# Shaping a minibinder for a lipocalin-like protein

The target is a lipocalin-like domain-containing protein from Flavobacteriaceae. Its binding site lies mostly on strands, where aromatic and aliphatic side chains sit among acidic ones. The binder is a helical protein of 64 residues.

Target sequence: MKKVSTLLFASTITLFLLSACSSDDNAPAPQPEPVNHLLGKWKLNTMSIKSYEDGELVGENNDLPVASQITWEYEFKADLSVEYYMAIPAAEFEEKGKGTYSTSGNSITITIDGEPGVFEISKNDADNLHLKMTEEEESGGVIYKEEMEQKFIRK

Starting binder: RKPRRRKAFSLFIKLFQWILQGLEDIEEFEEVIEELEEEPPSRFSFFWRFLRRIYNKIKERRKK

All structures and outcomes here come from computational prediction of the interface, not from measurement. Each step changes the parent, meaning the best design so far. Changed residues always belong to the binder, and the partners they touch belong to the target.

## Helix 3 and the loop before it

Does changing Phe46 to Tyr make a better or a worse predicted binder?

Neither; it stays comparable, and the parent stands. In helix 3, Phe46 lies against the target's Ile110, Ile112, Pro116, Gly117 and Phe119. Tyrosine keeps Gly117 and Phe119 and hydrogen-bonds to Tyr74, which may offset the packing it gives up.

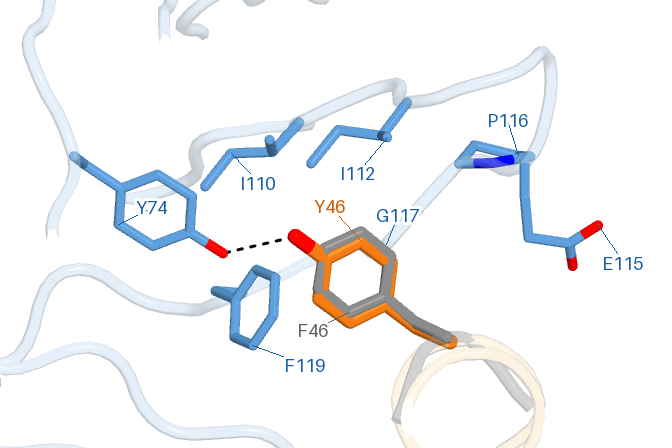
Phe46 to Tyr near the target's Tyr74, Ile112 and Phe119, with the old side chain gray, the new one orange and target residues blue. Throughout, dashed lines are the polar contacts of just the one model drawn; the text follows the consensus of the predictions, so the two can differ.

Is the design expected to bind worse than the parent after Phe46 to Ala?

Yes, it is predicted to bind worse and is dropped. The variant cannot be placed reliably on the target, so its contacts are unknown. A methyl group probably leaves empty the hydrophobic space that either aromatic ring can occupy.

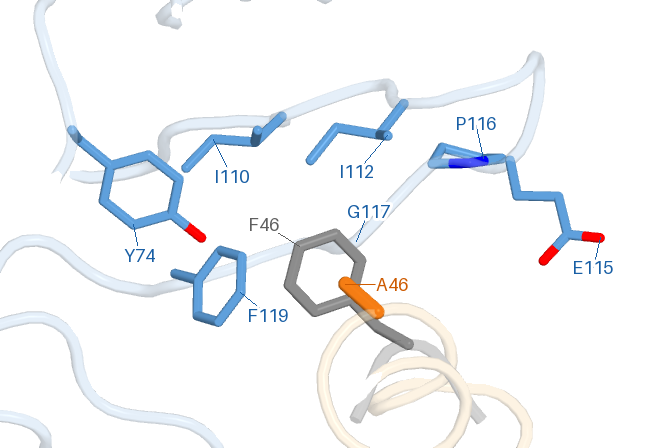
Phe46 to Ala beside the target's Ile110, Ile112 and Phe119.

Does Phe44 to Asn reduce the predicted affinity?

No, it seems steady, and the parent stays. This loop phenylalanine rests on the target's Met133, Glu135, Glu146 and Met148, whereas asparagine only grazes Glu135. The binder shifts, trading contacts at Val66, Ile70 and Ala90 for others at Glu53, Leu64 and Tyr144. That exchange may make the ring dispensable.

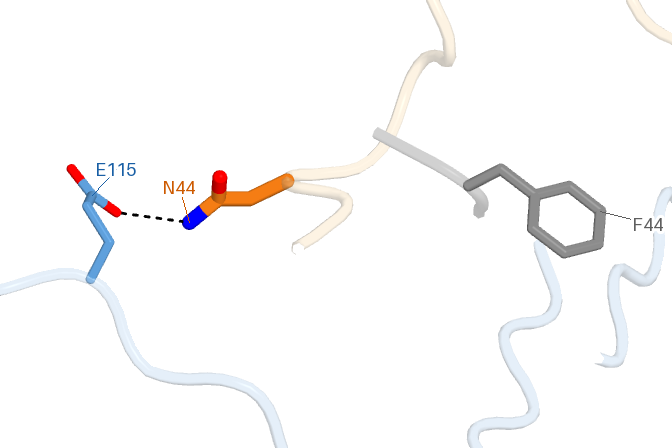
Phe44 to Asn near the target's Glu115, with the old binder laid onto the new pose.

## Across the binding face

In the model, do Arg6 to Glu, Phe29 to Tyr, Phe46 to Lys and Phe47 to Tyr together tighten or loosen the complex?

They loosen it and are set aside. The pose moves, and Lys46 merely skims the patch that phenylalanine filled. Its helix 3 neighbor Tyr47 keeps Met148 but loses Trp72, Phe119, Met133 and Gln150. Glu6, in the opening loop, nears the like charge of the target's Glu53, while position 29 in helix 2 has no lasting contact either way. Lost hydrophobic packing and repulsion could both contribute.

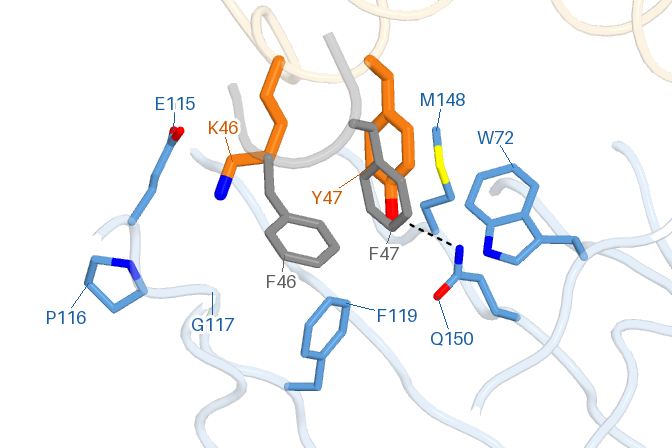
Phe47 to Tyr and Phe46 to Lys near the target's Trp72, Phe119 and Met148.

Do Arg6 to Glu, Phe9 to Lys, Phe16 to Glu and Lys57 to Gln give a better or a worse predicted binder?

A worse one, so the parent remains. No dependable binding position emerges. In the parent, helix 1 sets Phe9 against the target's Glu146 and Phe16 against Met47 and Met148, while Lys57 in helix 3 leans on Phe93. A carboxylate would suit those methionines poorly, though no single change can be blamed.

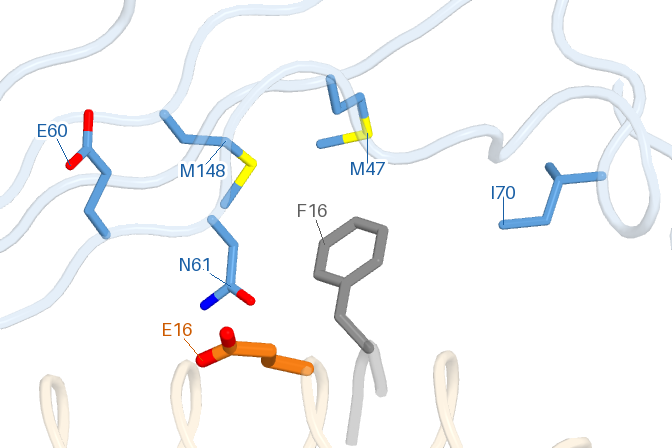
Phe16 to Glu near the target's Met47, Ile70 and Met148, with the variant laid onto the earlier design's pose.

Is predicted binding worse than the parent's after Leu20 to Arg?

No, it is about the same, and leucine is kept. This helix 1 residue moves from the target's Val66 to the polar Gln69, a reasonable neighbor for arginine. Phe9 gains Met133 and Met148 as Phe16 loses the target's Met47 and Leu23 loses Ala90, so the shifts may cancel.

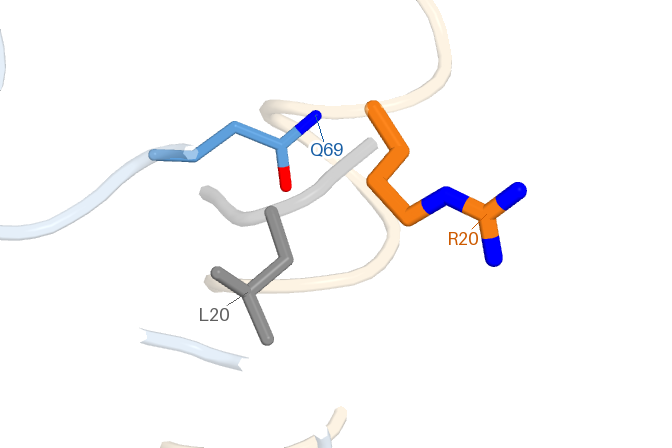
Leu20 to Arg beside the target's Gln69, with the old binder laid onto the new pose.

Does Phe47 to Met reduce the expected affinity?

No, it seems to increase, and this variant becomes the parent. Methionine keeps the target's Trp72, Phe119 and Met133 while releasing Met148 and Gln150. Elsewhere, Phe9 gains Met133 and Thr134 and Lys7 reaches Glu137, although Arg61 loses its salt bridge to Glu92. A flexible, nonpolar chain may fit this hollow better than a rigid ring and let helix 1 settle.

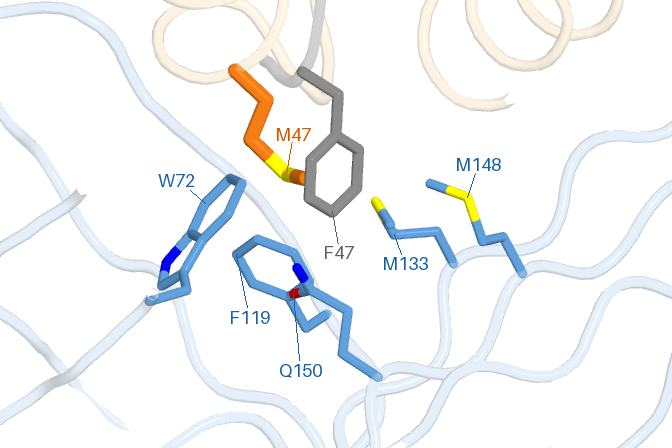
Phe47 to Met among the target's Trp72, Phe119, Met133 and Met148.

## Helix 1, helix 3 and the loops

Does Leu20 to Lys tighten or loosen the modelled complex?

It loosens it greatly and is discarded. In the current parent, Leu20 nestles against the target's Val66 and Ile70 and makes a backbone hydrogen bond to Gln69. Lysine only brushes Gln69, and the binder's Ser10 loses its hydrogen bond to Glu146. Arginine was tolerated on the earlier parent, perhaps because leucine had less to lose there.

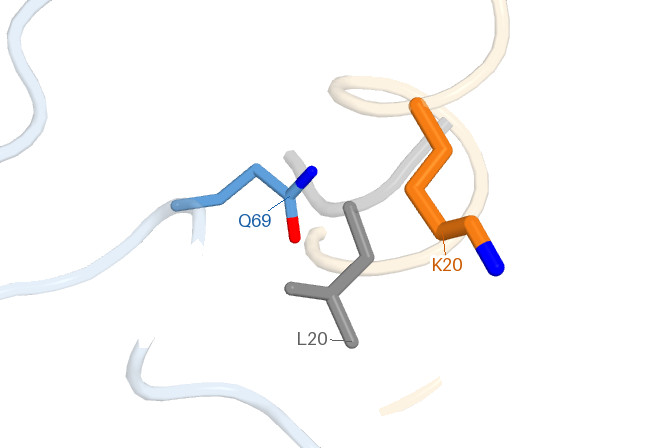
Leu20 to Lys beside the target's Gln69, with the old binder laid onto the new pose.

Is the predicted binder better or worse with Pro41 to Val?

Much worse, so proline stays. Neither residue holds a contact with the target from this loop, and direct packing cannot explain the result. Distant contacts do slip, including Lys7 with Glu137 and the hydrogen bonds from Ser10 and Leu20. Proline's restricted backbone may help hold the binder's shape.

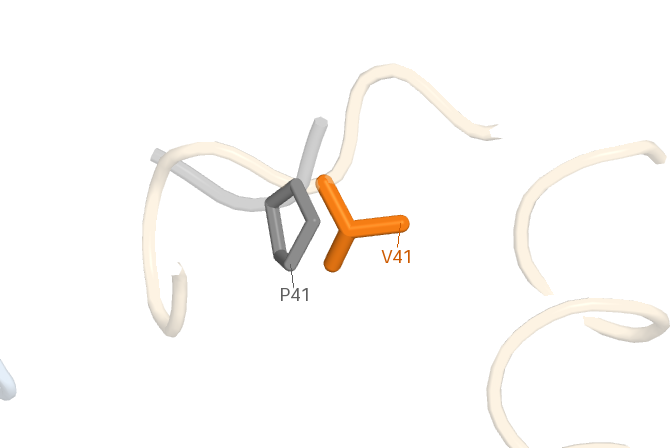
Pro41 to Val, with no target residue close enough to be drawn.

Is the design predicted to bind worse than the parent after Phe12 to Leu, Ile13 to Val, Arg53 to Gln and Ile54 to Val?

No, it is predicted to bind far better, and the whole set passes into the new parent. In helix 1, Leu12 gives up the target's Met148, which Val13 picks up while keeping Ile49 and leaving Glu146. In helix 3, Gln53 retains Phe93 but loses arginine's salt bridge to Glu95, and Val54 still meets Ile88 and Phe93. Every replacement is smaller, which may let the helices seat more comfortably, but the credit cannot be divided.

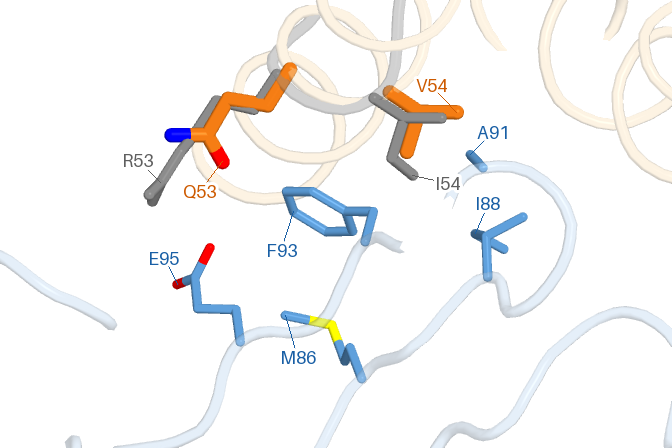
Ile54 to Val and Arg53 to Gln near the target's Ile88, Phe93 and Glu95.

Does Phe9 to His lower the predicted affinity?

Yes, sharply, and the change is dropped. Phe9 spreads across the target's Met133, Thr134, Glu135 and Glu146. Histidine keeps Glu146 but turns toward Ile49 and Ser51, hydrogen-bonding to the serine. Leu20 loses Ile70 and Gln69, and Arg43 loses its salt bridge to Glu135. The smaller, polar ring seems a poor substitute for phenylalanine's broad nonpolar face.

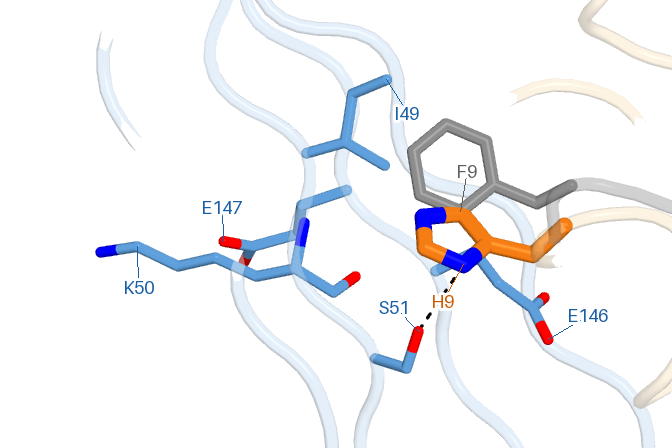
Phe9 to His near the target's Ile49, Ser51 and Glu146, with the old binder laid onto the new pose.

In the model, do Leu20 to Phe, Phe44 to Leu, Gln53 to Leu and Arg61 to Lys tighten or loosen the complex?

They loosen it, and none is kept. Phe20 holds the target's Val66 but swaps Gln69 and Ile70 for Leu64 and Pro65. Leu44 adds Phe119 to Met133, and Leu53 stays on Phe93. In helix 3, Lys61 replaces a hydrogen bond to Ala90's backbone with a salt bridge to Glu92. The displacement at position 20 is a plausible cost, though not an isolated one.

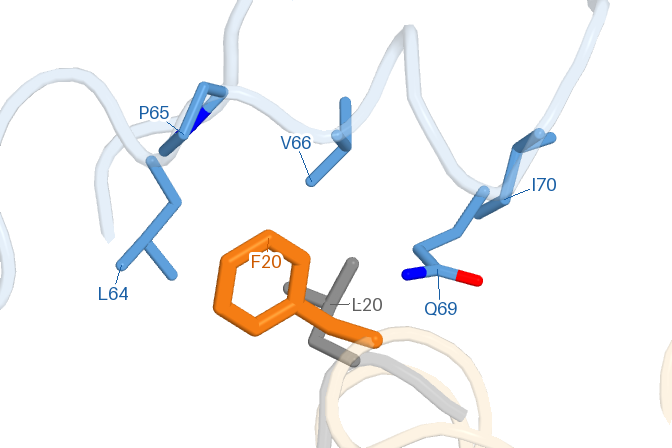
Leu20 to Phe along the target's Leu64, Pro65, Val66, Gln69 and Ile70.

Does Arg6 to Lys make the predicted binder better or worse?

Neither; it is comparable, and arginine remains. Both positive side chains only just reach the target's Glu137, and the binder's Arg4 picks up Tyr144. So peripheral a position probably cares little which basic group it carries.

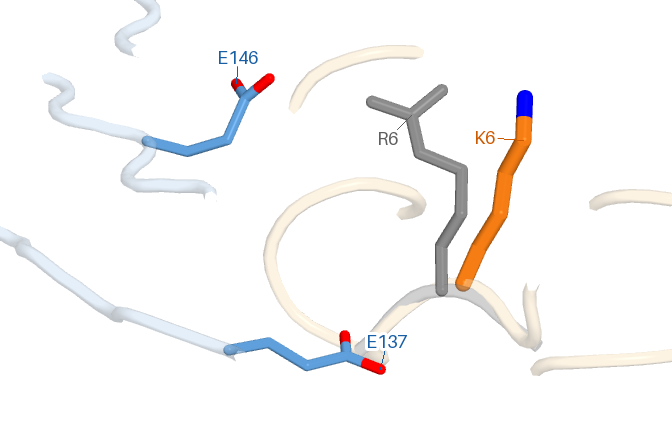
Arg6 to Lys near the target's Glu137 and Glu146.

Is binding expected to be worse than the parent's after Arg6 to Glu, Phe9 to His, Arg43 to Lys and Arg61 to Lys?

Yes, much worse by prediction, so the parent holds. Glu6 has no stable partner, and His9 leaves the target's Met133 and Thr134 while gaining Met148. In the loop before helix 3, Lys43 lacks arginine's salt bridge to Glu135 and backbone hydrogen bond with Val118. Lys61 loses the bond to Ala90. Histidine alone already carried a large penalty, so the cost of the others is uncertain.

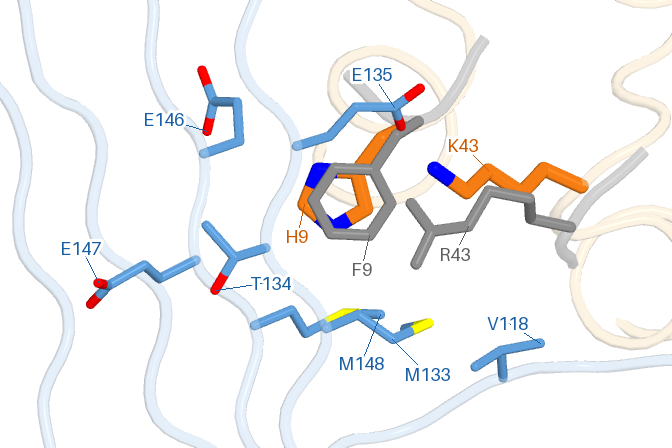
Phe9 to His and Arg43 to Lys near the target's Val118, Met133, Glu135 and Glu146.

## Along helix 3

Do Pro3 to Gln, Arg49 to Gln, Phe50 to Val and Ile58 to Val reduce the predicted affinity?

Yes, steeply, and they are left behind. Arg49 forms salt bridges with the target's Glu95, Asp113 and Glu115, all lost with neutral glutamine. Val50 keeps Met86 and Phe93 but no longer reaches Trp72 or Ile88. Val58 still touches Ala91, and Gln3 gives up only a faint loop contact with Ser139. Positions 49 and 50 are the likeliest causes.

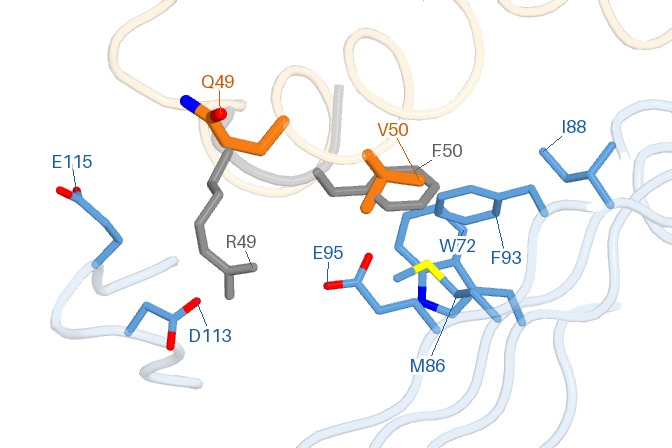
Phe50 to Val and Arg49 to Gln near the target's Trp72, Ile88, Glu95, Asp113 and Glu115.

Do Ser42 to Ala, Ser45 to Ala, Phe46 to Met and Phe50 to Ile tighten or loosen the modelled complex?

They loosen it and are not adopted. Loop position 42 stays at the fringe of the target's Pro116. Ala45 and Met46 keep their backbone hydrogen bonds with Pro116 but lose packing against it, and Met46 also leaves Glu115. Ile50 loses Ile88. Together, the replacements probably cover this surface less fully.

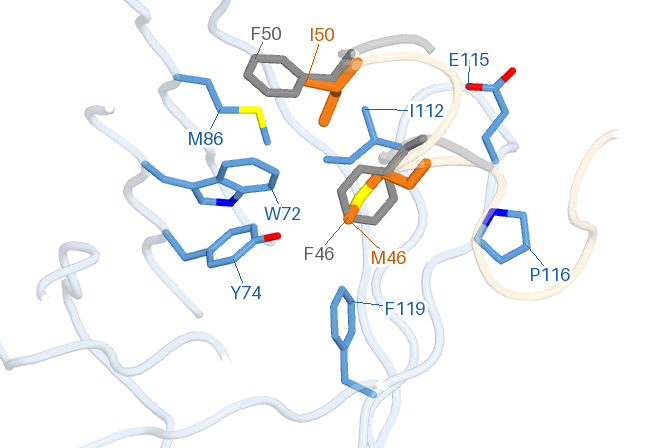
Phe46 to Met and Phe50 to Ile near the target's Trp72, Met86, Ile112 and Phe119.

## Helix 1 at the target's loop

Does Leu20 to Glu give a better or a worse predicted binder?

A worse one, so leucine stays. Glutamate touches the target's Leu64 and Val66 but loses Ile70 and the hydrogen bond to Gln69. Phe46 also loses its backbone bond with Pro116. As with lysine, a charged chain seems unable to reproduce leucine's fit against Ile70.

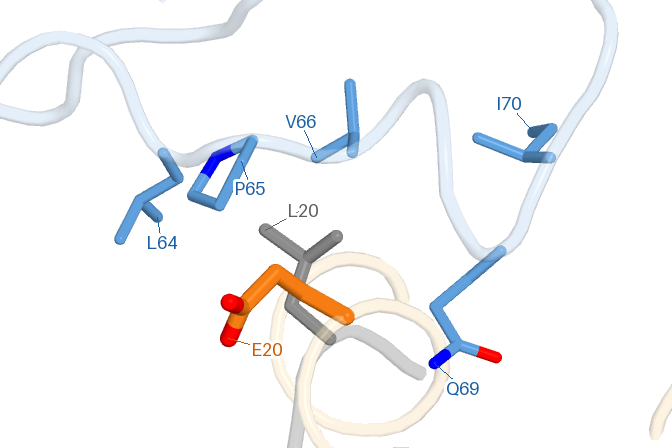
Leu20 to Glu along the target's Leu64, Val66, Gln69 and Ile70.

## What the target asks of a binder

The best design carries Phe12 to Leu, Ile13 to Val, Phe47 to Met, Arg53 to Gln and Ile54 to Val. It is predicted to bind far better than the starting binder, with a confidently modelled interface.

Final binder: RKPRRRKAFSLLVKLFQWILQGLEDIEEFEEVIEELEEEPPSRFSFMWRFLRQVYNKIKERRKK

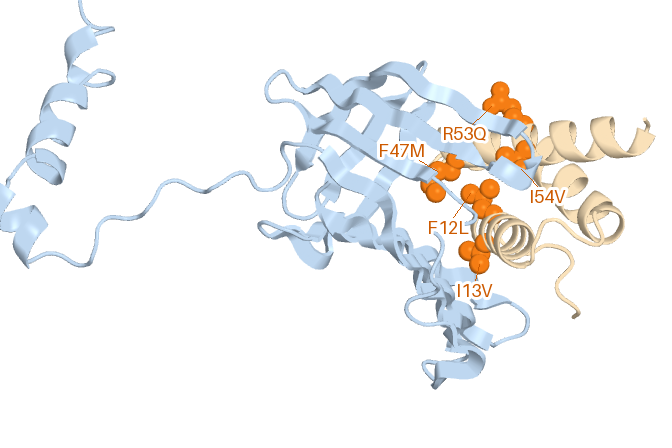
The final complex, with the target pale blue, the binder pale orange and side chains that differ from the start as orange spheres.

The predictions favor hydrophobic contact from helices 1 and 3. On the binder, that means an aromatic ring at 46 by the target's Phe119, flexible methionine at 47 by Trp72, phenylalanine at 9 by Met133, and leucine at 20 by Val66 and Ile70. Phe16 and Phe50 also look worth keeping, as do Arg43 and Arg49 facing acidic residues, although these were only changed in groups. Smaller residues at 12, 13, 53 and 54 are favored as a set, while 44 tolerated asparagine in the starting design and 6 accepts lysine.

The predictions argue against alanine at 46, histidine at 9, lysine or glutamate at 20, and valine in place of Pro41, which appears to matter even without a steady contact with the target.